Student: How does a small helical binder grip a site where oily side chains lie among charged ones? It has to cover the grease without stranding a charge. The target is a putative YgiT-family zinc finger/helix-turn-helix protein from Agathobacter.

Target sequence: MNIKEIRYTTGLSQRDFSNMFDIPISTLQKWEQGESSPTPYIIKLIANQLPIDNDNMLKIEDNNGKVYYYNREAGYLIDSIGTKIQIGEDLNGVKEKNLSLYVADLFESYYEIVDKFNRDCRLDKTEDIIWS

Starting binder: SLYRELRRLFRTDPREFLRRFKELYRAFMEAYRRGGPRGLNNVEGVSMAEMVMLWKQAKRAVRILRAQ

Predicted starting complex, target first:
């Protein structure tokens, strides 16, 4: 994961992340914009301070170039904007060839159902959960 | 597991599956109301990934029952 993806997993703003790790905010902004790059050991040191296992993440790329990470040991998937989906039973039934299609569809469906939760919670409705 | 039970129920009784799924959906919605996305990691022993699968099965069940 790059520094922007790591920050998204924390849910911290650039300001709060820069304060947590004592990184000048202008430096963090340049790293995330691609104007400069942190050395790999800085990324590893930051990741080691967080509840992520950056070295055990399987990178998954879909047909549209979207990137996801899978931690098989901890049983979660995460996208490039920090959305985390916990996997209960493992992916044993998913062929390796189809993994990117499964993951992309899972995240699309996740956003759809969360959007529905927002609407139903806002309208205080629980009656008809099936229609869109 | 509840996930596997509901998956089998979809195949034998889609109407009862939908009734049971509605209860599970309510539990997830209440967990979301309390804690947002962070509340969804495991509700009633069902993961969010499993909930998405059941959600797709629920949409399919509605189409099956409406075609009857």
């Amino acid at each position: 994961m790059n520094i922007k993806e790591i920050r998204y997993t924390t849910g911290l703003s650039q300001r709060d992340f820069s304060n947590m790790f004592d990184i000048p905010i202008s430096t963090l902004q340049k790293w995330e914009q691609g104007e400069s790059s942190p050395t790999p050991y800085i990324i590893k040191l930051i990741a080691n301070q967080l509840p992520i296992d950056n070295d055990n993440m399987l990178k998954i790329e879909d047909n549209n170039g979207k990137v996801y990470y899978y931690n098989r040991e901890a049983g979660y998937l995460i996208d490039s904007i920090g959305t985390k989906i916990q996997i209960g039973e493992d992916l044993n039934g998913v062929k390796e060839k189809n993994l990117s299609l499964y993951v992309a569809d899972l995240f699309e469906s996740y956003y759809e159902i969360v959007d529905k939760f927002n609407r139903d919670c806002r309208l205080d409705k629980t009656e008809d959960i099936i229609w869109s | 597991s509840l996930y596997r039970e509901l998956r089998r129920l979809f195949r034998t009784d889609p109407r009862e599956f939908l009734r049971r799924f509605k209860e599970l959906y309510r539990a997830f919605m209440e967990a979301y109301r309390r804690g947002g996305p962070r509340g969804l990691n495991n509700v009633e022993g069902v993961s969010m990934a499993e909930m998405v699968m059941l959600w797709k099965q629920a949409k399919r069940a509605v189409r099956i029952l409406r075609a009857q």

Tutor: Mainly with its second and fourth helices, which lie against a target helix and the neighbouring strand and loops. Every structure and effect on binding here is a computed prediction, with nothing measured. Residues numbered up to 68 are the binder's, and all higher ones are the target's. Each mutant is compared with the parent sequence, the best design so far.

Student: Does S47V disrupt association with the target?

Tutor: Yes, the prediction is severe disruption, with no reliable pose. S47, in a binder loop, hydrogen-bonds to the backbone of target Q86 and G88 and rests against I87. Valine has no hydroxyl, so it probably leaves those backbone groups without a partner.

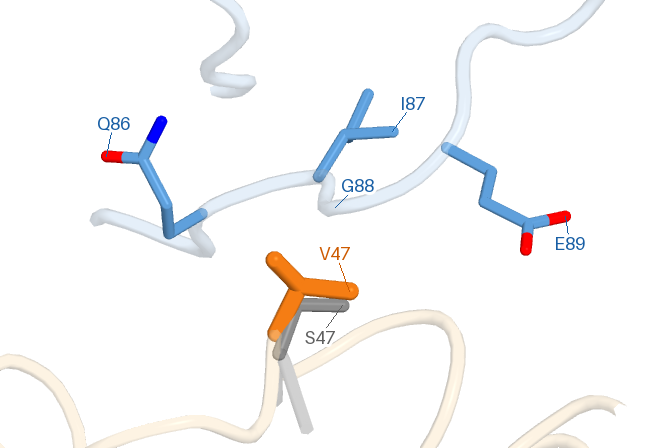
S47V, laid onto the earlier pose, near target Q86, I87, G88 and E89, with the old side chain gray, the new one orange and target residues blue. Only one of the repeated predictions is pictured each time, with dashes for its possible hydrogen bonds; only those that persist from model to model count as bonds in the text.

Student: Does Y32L with K59W bind better or worse than the parent?

Tutor: Far worse in the prediction, and the binder's placement becomes uncertain. Y32, on helix 2, covers target V114, F117 and N118 and hydrogen-bonds to N118. K59, on helix 4, forms a salt bridge with E112. A ring and a charge go together, so neither can be singled out.

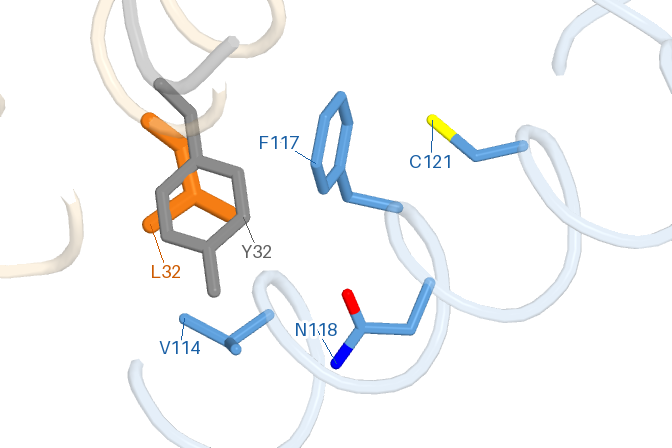
Y32L beside target V114, F117, N118 and C121.

Student: Can I order K22R with E50Q without losing binding?

Tutor: Yes, predicted binding holds about steady, so the parent stays. On helix 2, K22 lies against target I129, whereas arginine only grazes that region. On helix 4, glutamine gives up E50's hydrogen bond to the E89 backbone but removes a clash of negative charges. Gains and losses may cancel.

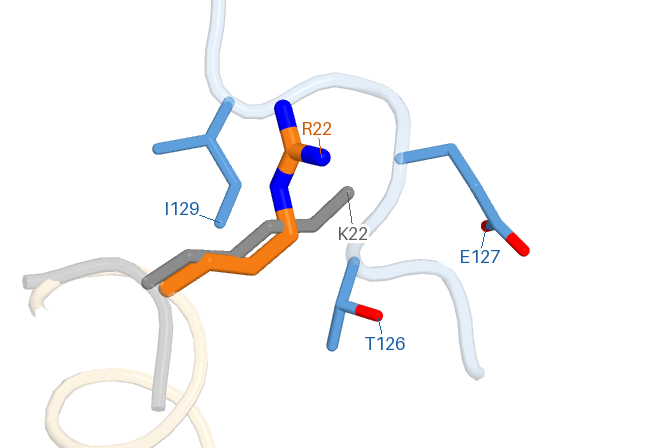
K22R near target T126, E127 and I129.

Student: How does Y32L alone affect the bound state?

Tutor: The modelled complex is greatly destabilised, with no dependable pose, so this change does harm even without K59W. Leucine is hydrophobic, but presumably cannot replace the broad ring lying over target V114 and F117. It also cannot hydrogen-bond to N118.

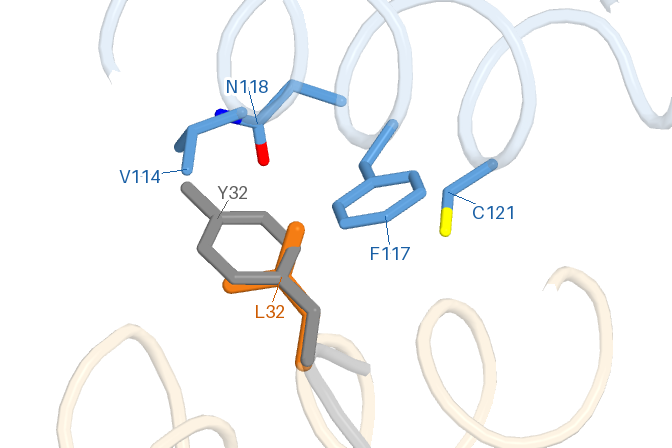
Y32L alone, with target V114, F117, N118 and C121.

Student: What happens to binding if I introduce P37Y?

Tutor: It is predicted to decrease. Proline and tyrosine at this helix 3 position both just brush target Y110. Elsewhere, S47 loses contact with I87, and A49 loses its backbone hydrogen bond to Q86. Perhaps the bulky ring shifts the binder away from the target strand.

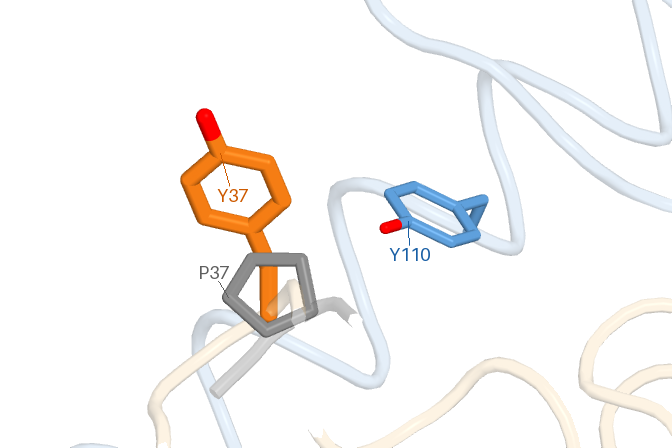
P37Y near target Y110.

Student: Does M48R disrupt association?

Tutor: Yes, drastically in the model, which cannot settle on a pose. M48, on helix 4, nestles against target I85 and Y110. Arginine is also long and flexible, but burying its charge among those groups is probably costly.

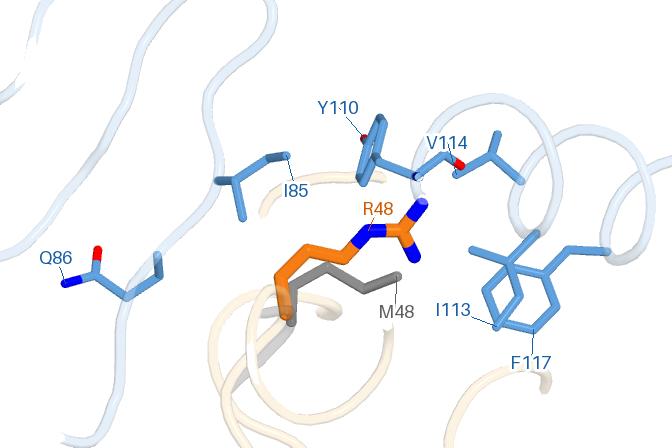
M48R laid onto the earlier pose, near target I85, Y110, I113 and F117.

Student: Is P37L a better or worse one to order?

Tutor: Neither, as predicted binding is about the same. Leucine reaches target V114, where proline only skims Y110. It seems to fit, but the added contact brings no clear gain, and the parent keeps proline.

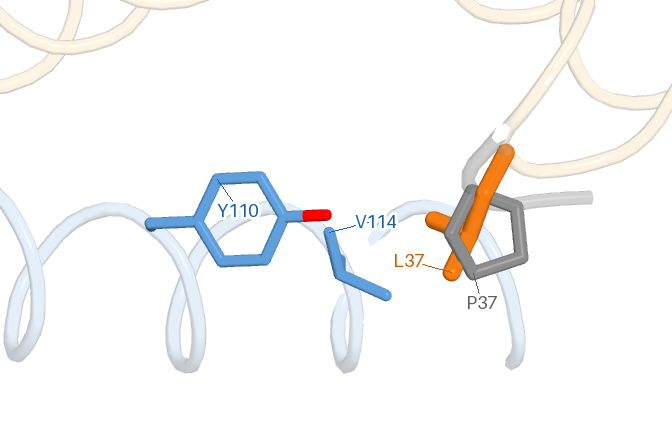
P37L beside target Y110 and V114.

Student: Could I take K22Y with K56N and keep binding?

Tutor: No, binding is expected to drop sharply. Tyrosine preserves the contact of position 22 with target I129. On helix 4, however, K56's salt bridge to D105 gives way to a faint touch on S109. That lost charge pair is a plausible cause, though this mutant cannot separate the changes.

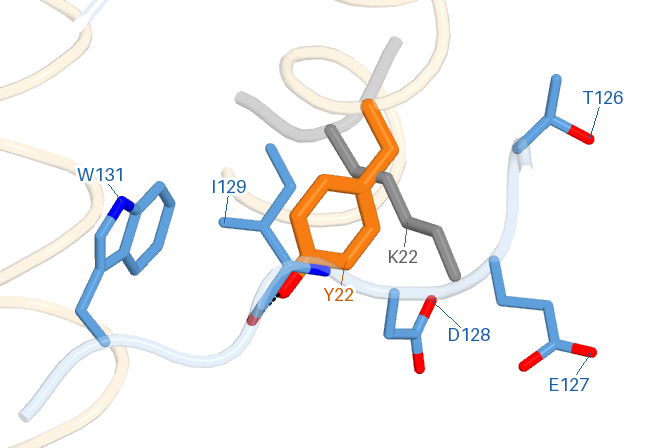
K22Y near target T126, E127, I129 and W131.

Student: What does E50Q alone do to the bound state?

Tutor: It stabilises the predicted complex, and this mutant becomes the parent sequence. Glutamine hardly meets target G88 and E89, and both the hydrogen bond to E89 and R33's salt bridge to D124 disappear. Relief of the repulsion between E50 and E89 probably outweighs those losses. K22R may have masked the benefit earlier.

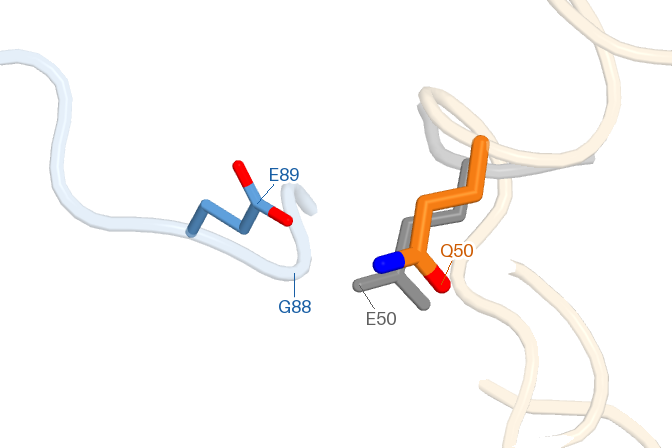
E50Q beside target G88 and E89.

Student: Suppose I add M48V. What happens to binding?

Tutor: The prediction falls steeply. Valine still meets target Y110 but no longer reaches I85, and the backbone bond between A49 and Q86 goes. Taken with M48R, this suggests the position needs both length and a nonpolar character.

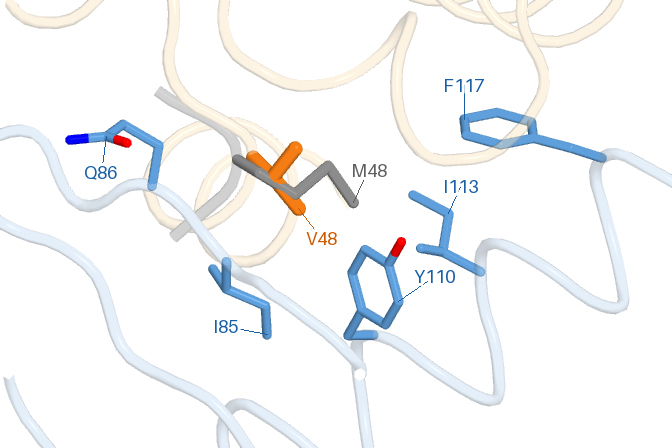
M48V among target I85, Y110, I113 and F117.

Student: Does R33W with K56R disrupt association?

Tutor: Yes, badly in the prediction, leaving no trustworthy pose. In this parent, R33 on helix 2 leans on target C121 and hydrogen-bonds to its backbone, which rigid tryptophan might struggle to do. K56R keeps the charge facing D105 but alters its shape. Either could be responsible.

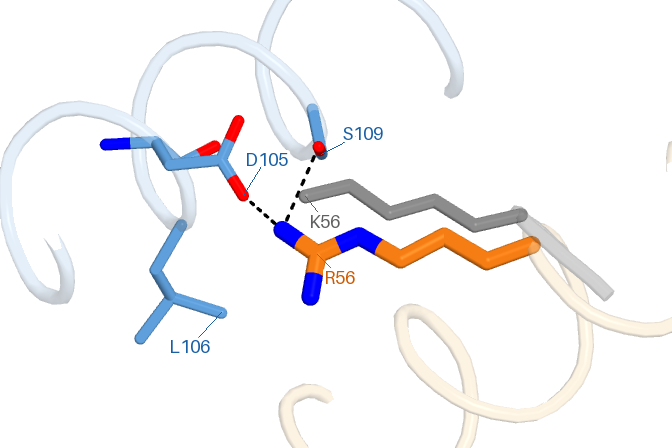
K56R near target D105, L106 and S109.

Student: Would P37A bind better or worse than the parent?

Tutor: Worse, by the prediction. Alanine grazes target Y110 as proline does, and M29 slips off I129, which hardly explains the result. Since tyrosine also falls short while leucine holds level, a medium-sized nonpolar residue may suit this spot.

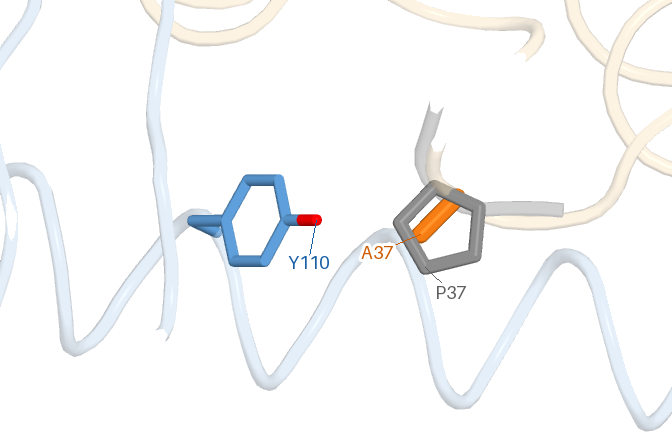
P37A near target Y110.

Student: Is K56N by itself safe to order?

Tutor: No, modelled binding drops. Asparagine is short and neutral, so it loses the salt bridge to target D105 and only brushes S109. Several helix 2 contacts also rearrange. The charge pair appears useful, and its loss could account for part of the earlier fall with K22Y.

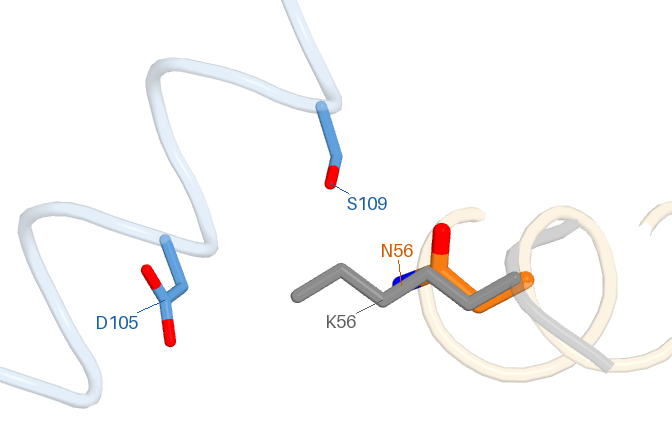
K56N beside target D105 and S109.

Student: How would you characterise the impact of A49T on the bound state?

Tutor: It is computed to be destabilising. At this helix 4 position, threonine still touches target I87 and L106, but the backbone-to-backbone hydrogen bond with Q86 is lost. A branched side chain probably keeps the two main chains too far apart.

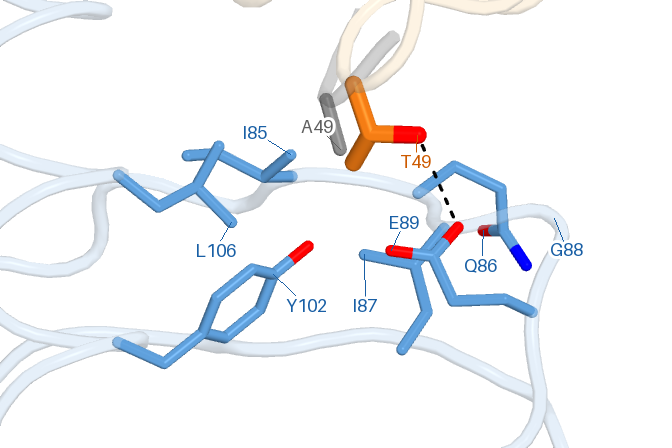
A49T among target Q86, I87, Y102 and L106.

Student: What happens if I introduce K22R and Y32I together?

Tutor: Predicted binding decreases greatly, and no convincing pose emerges. K22 rests on target W131 in this parent, while Y32 covers V114, F117 and N118. Isoleucine is the likelier culprit, since leucine there does similar damage and K22R appears in a tolerated mutant, but it is not isolated.

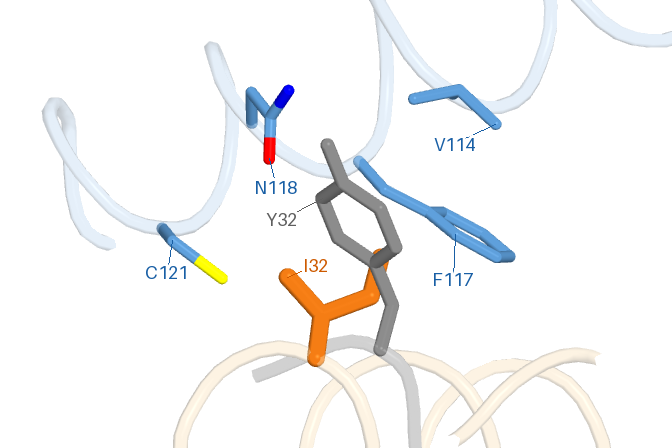
Y32I beside target V114, F117, N118 and C121.

Student: Does M29V with V52I disrupt association?

Tutor: No, association is predicted to improve, and both changes enter the parent sequence. On helix 2, V29 keeps target D120 and C121 and trades I129 for F117. On helix 4, I52 extends from L106 to S109 and Y110. Y32 gains C121 but loses its hydrogen bond to N118, and M48 gains F117. Closer nonpolar packing seems the reason, though the credit cannot be divided from this mutant.

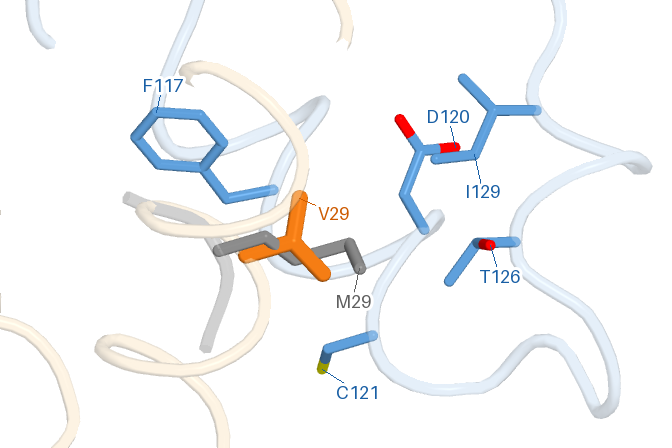
M29V near target F117, D120, C121 and I129.

Student: Is Y32R with W55F better or worse?

Tutor: Much worse, as modelled. Arginine hydrogen-bonds to target N118 and still meets F117 and C121, but leaves V114. On helix 4, W55 lies against E112 and I113, whereas phenylalanine meets I113 and K116. The A49 bond to Q86 also goes. Regaining the N118 bond is no rescue, hinting that tyrosine's ring matters more, though W55F clouds the comparison.

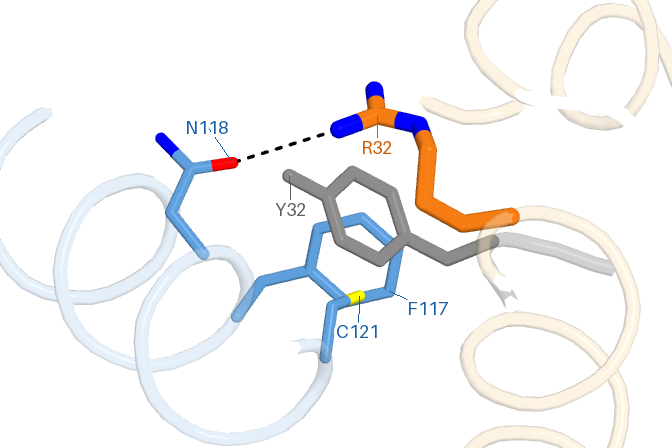
Y32R, with the old binder laid onto the new pose, near target F117, N118 and C121.

Student: Can I order Q50E with W55F without worrying?

Tutor: No, binding is expected to drop. Glutamate again puts a negative charge by target E89, the smaller ring at 55 exchanges E112 for K116, and I52 loses S109. Renewed repulsion fits the earlier E50Q result, so the cost of W55F itself is unclear.

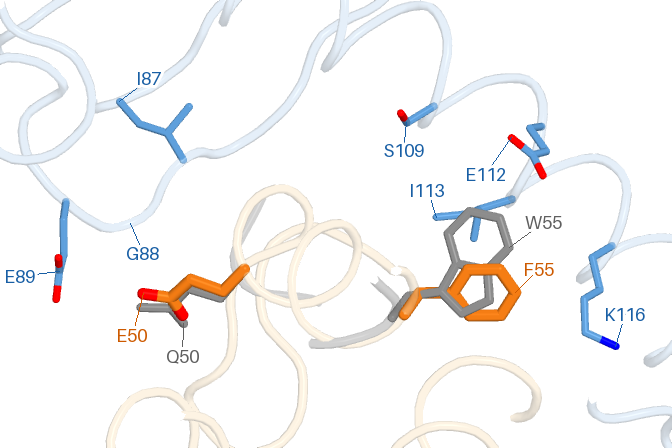
W55F and Q50E with target G88, E89, E112, I113 and K116.

Student: What does I52V do to the bound state?

Tutor: It strongly destabilises the predicted complex. Valine touches the same target residues, L106, S109 and Y110, while W55 shifts from E112 to K116, so the contacts explain little. Isoleucine's extra carbon may fill the space more snugly. It clearly matters alongside V29, whose own benefit remains unproven.

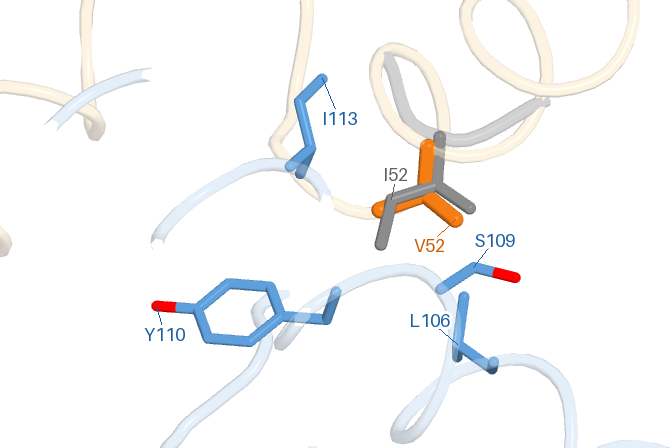
I52V among target L106, S109, Y110 and I113.

Student: Which design comes out best overall?

Tutor: The one carrying M29V, E50Q and V52I. It has a confidently modelled interface and is predicted to bind far better than the start.

Final binder: SLYRELRRLFRTDPREFLRRFKELYRAFVEAYRRGGPRGLNNVEGVSMAQMIMLWKQAKRAVRILRAQ

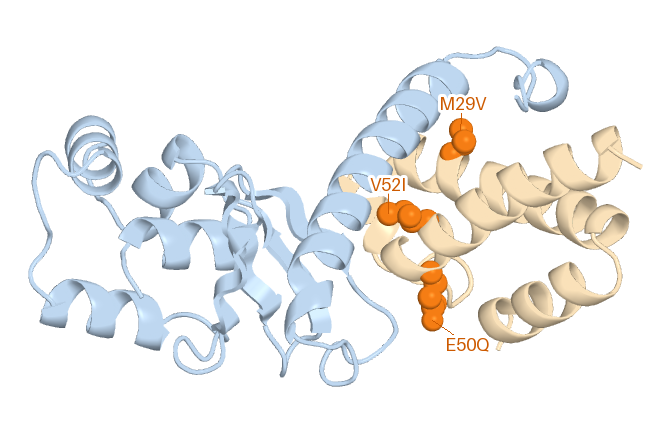
The final complex, with the target pale blue, the binder pale orange and side chains differing from the start as orange spheres.

Student: So what does this target want from a binder?

Tutor: The predictions favor well-fitted nonpolar cover for the target helix from L106 to C121. That means tyrosine at binder position 32 over V114 and F117, a long uncharged methionine at 48 against Y110, and isoleucine at 52 by L106. Y25, F28, V29 and L40 also surround F117, and W55 covers I113, though none of these is changed alone.

Near the target strand, the predictions favor small residues: serine at 47, and alanine at 49, whose backbone pairs with Q86. Among the acidic residues, they favor lysine at 56 facing D105 and neutral glutamine at 50 near E89, with K59 remaining paired to E112. They disfavor a negative charge at 50, arginine or valine at 48, branched residues at 47 or 49, tyrosine or alanine at 37, and losing the ring at 32.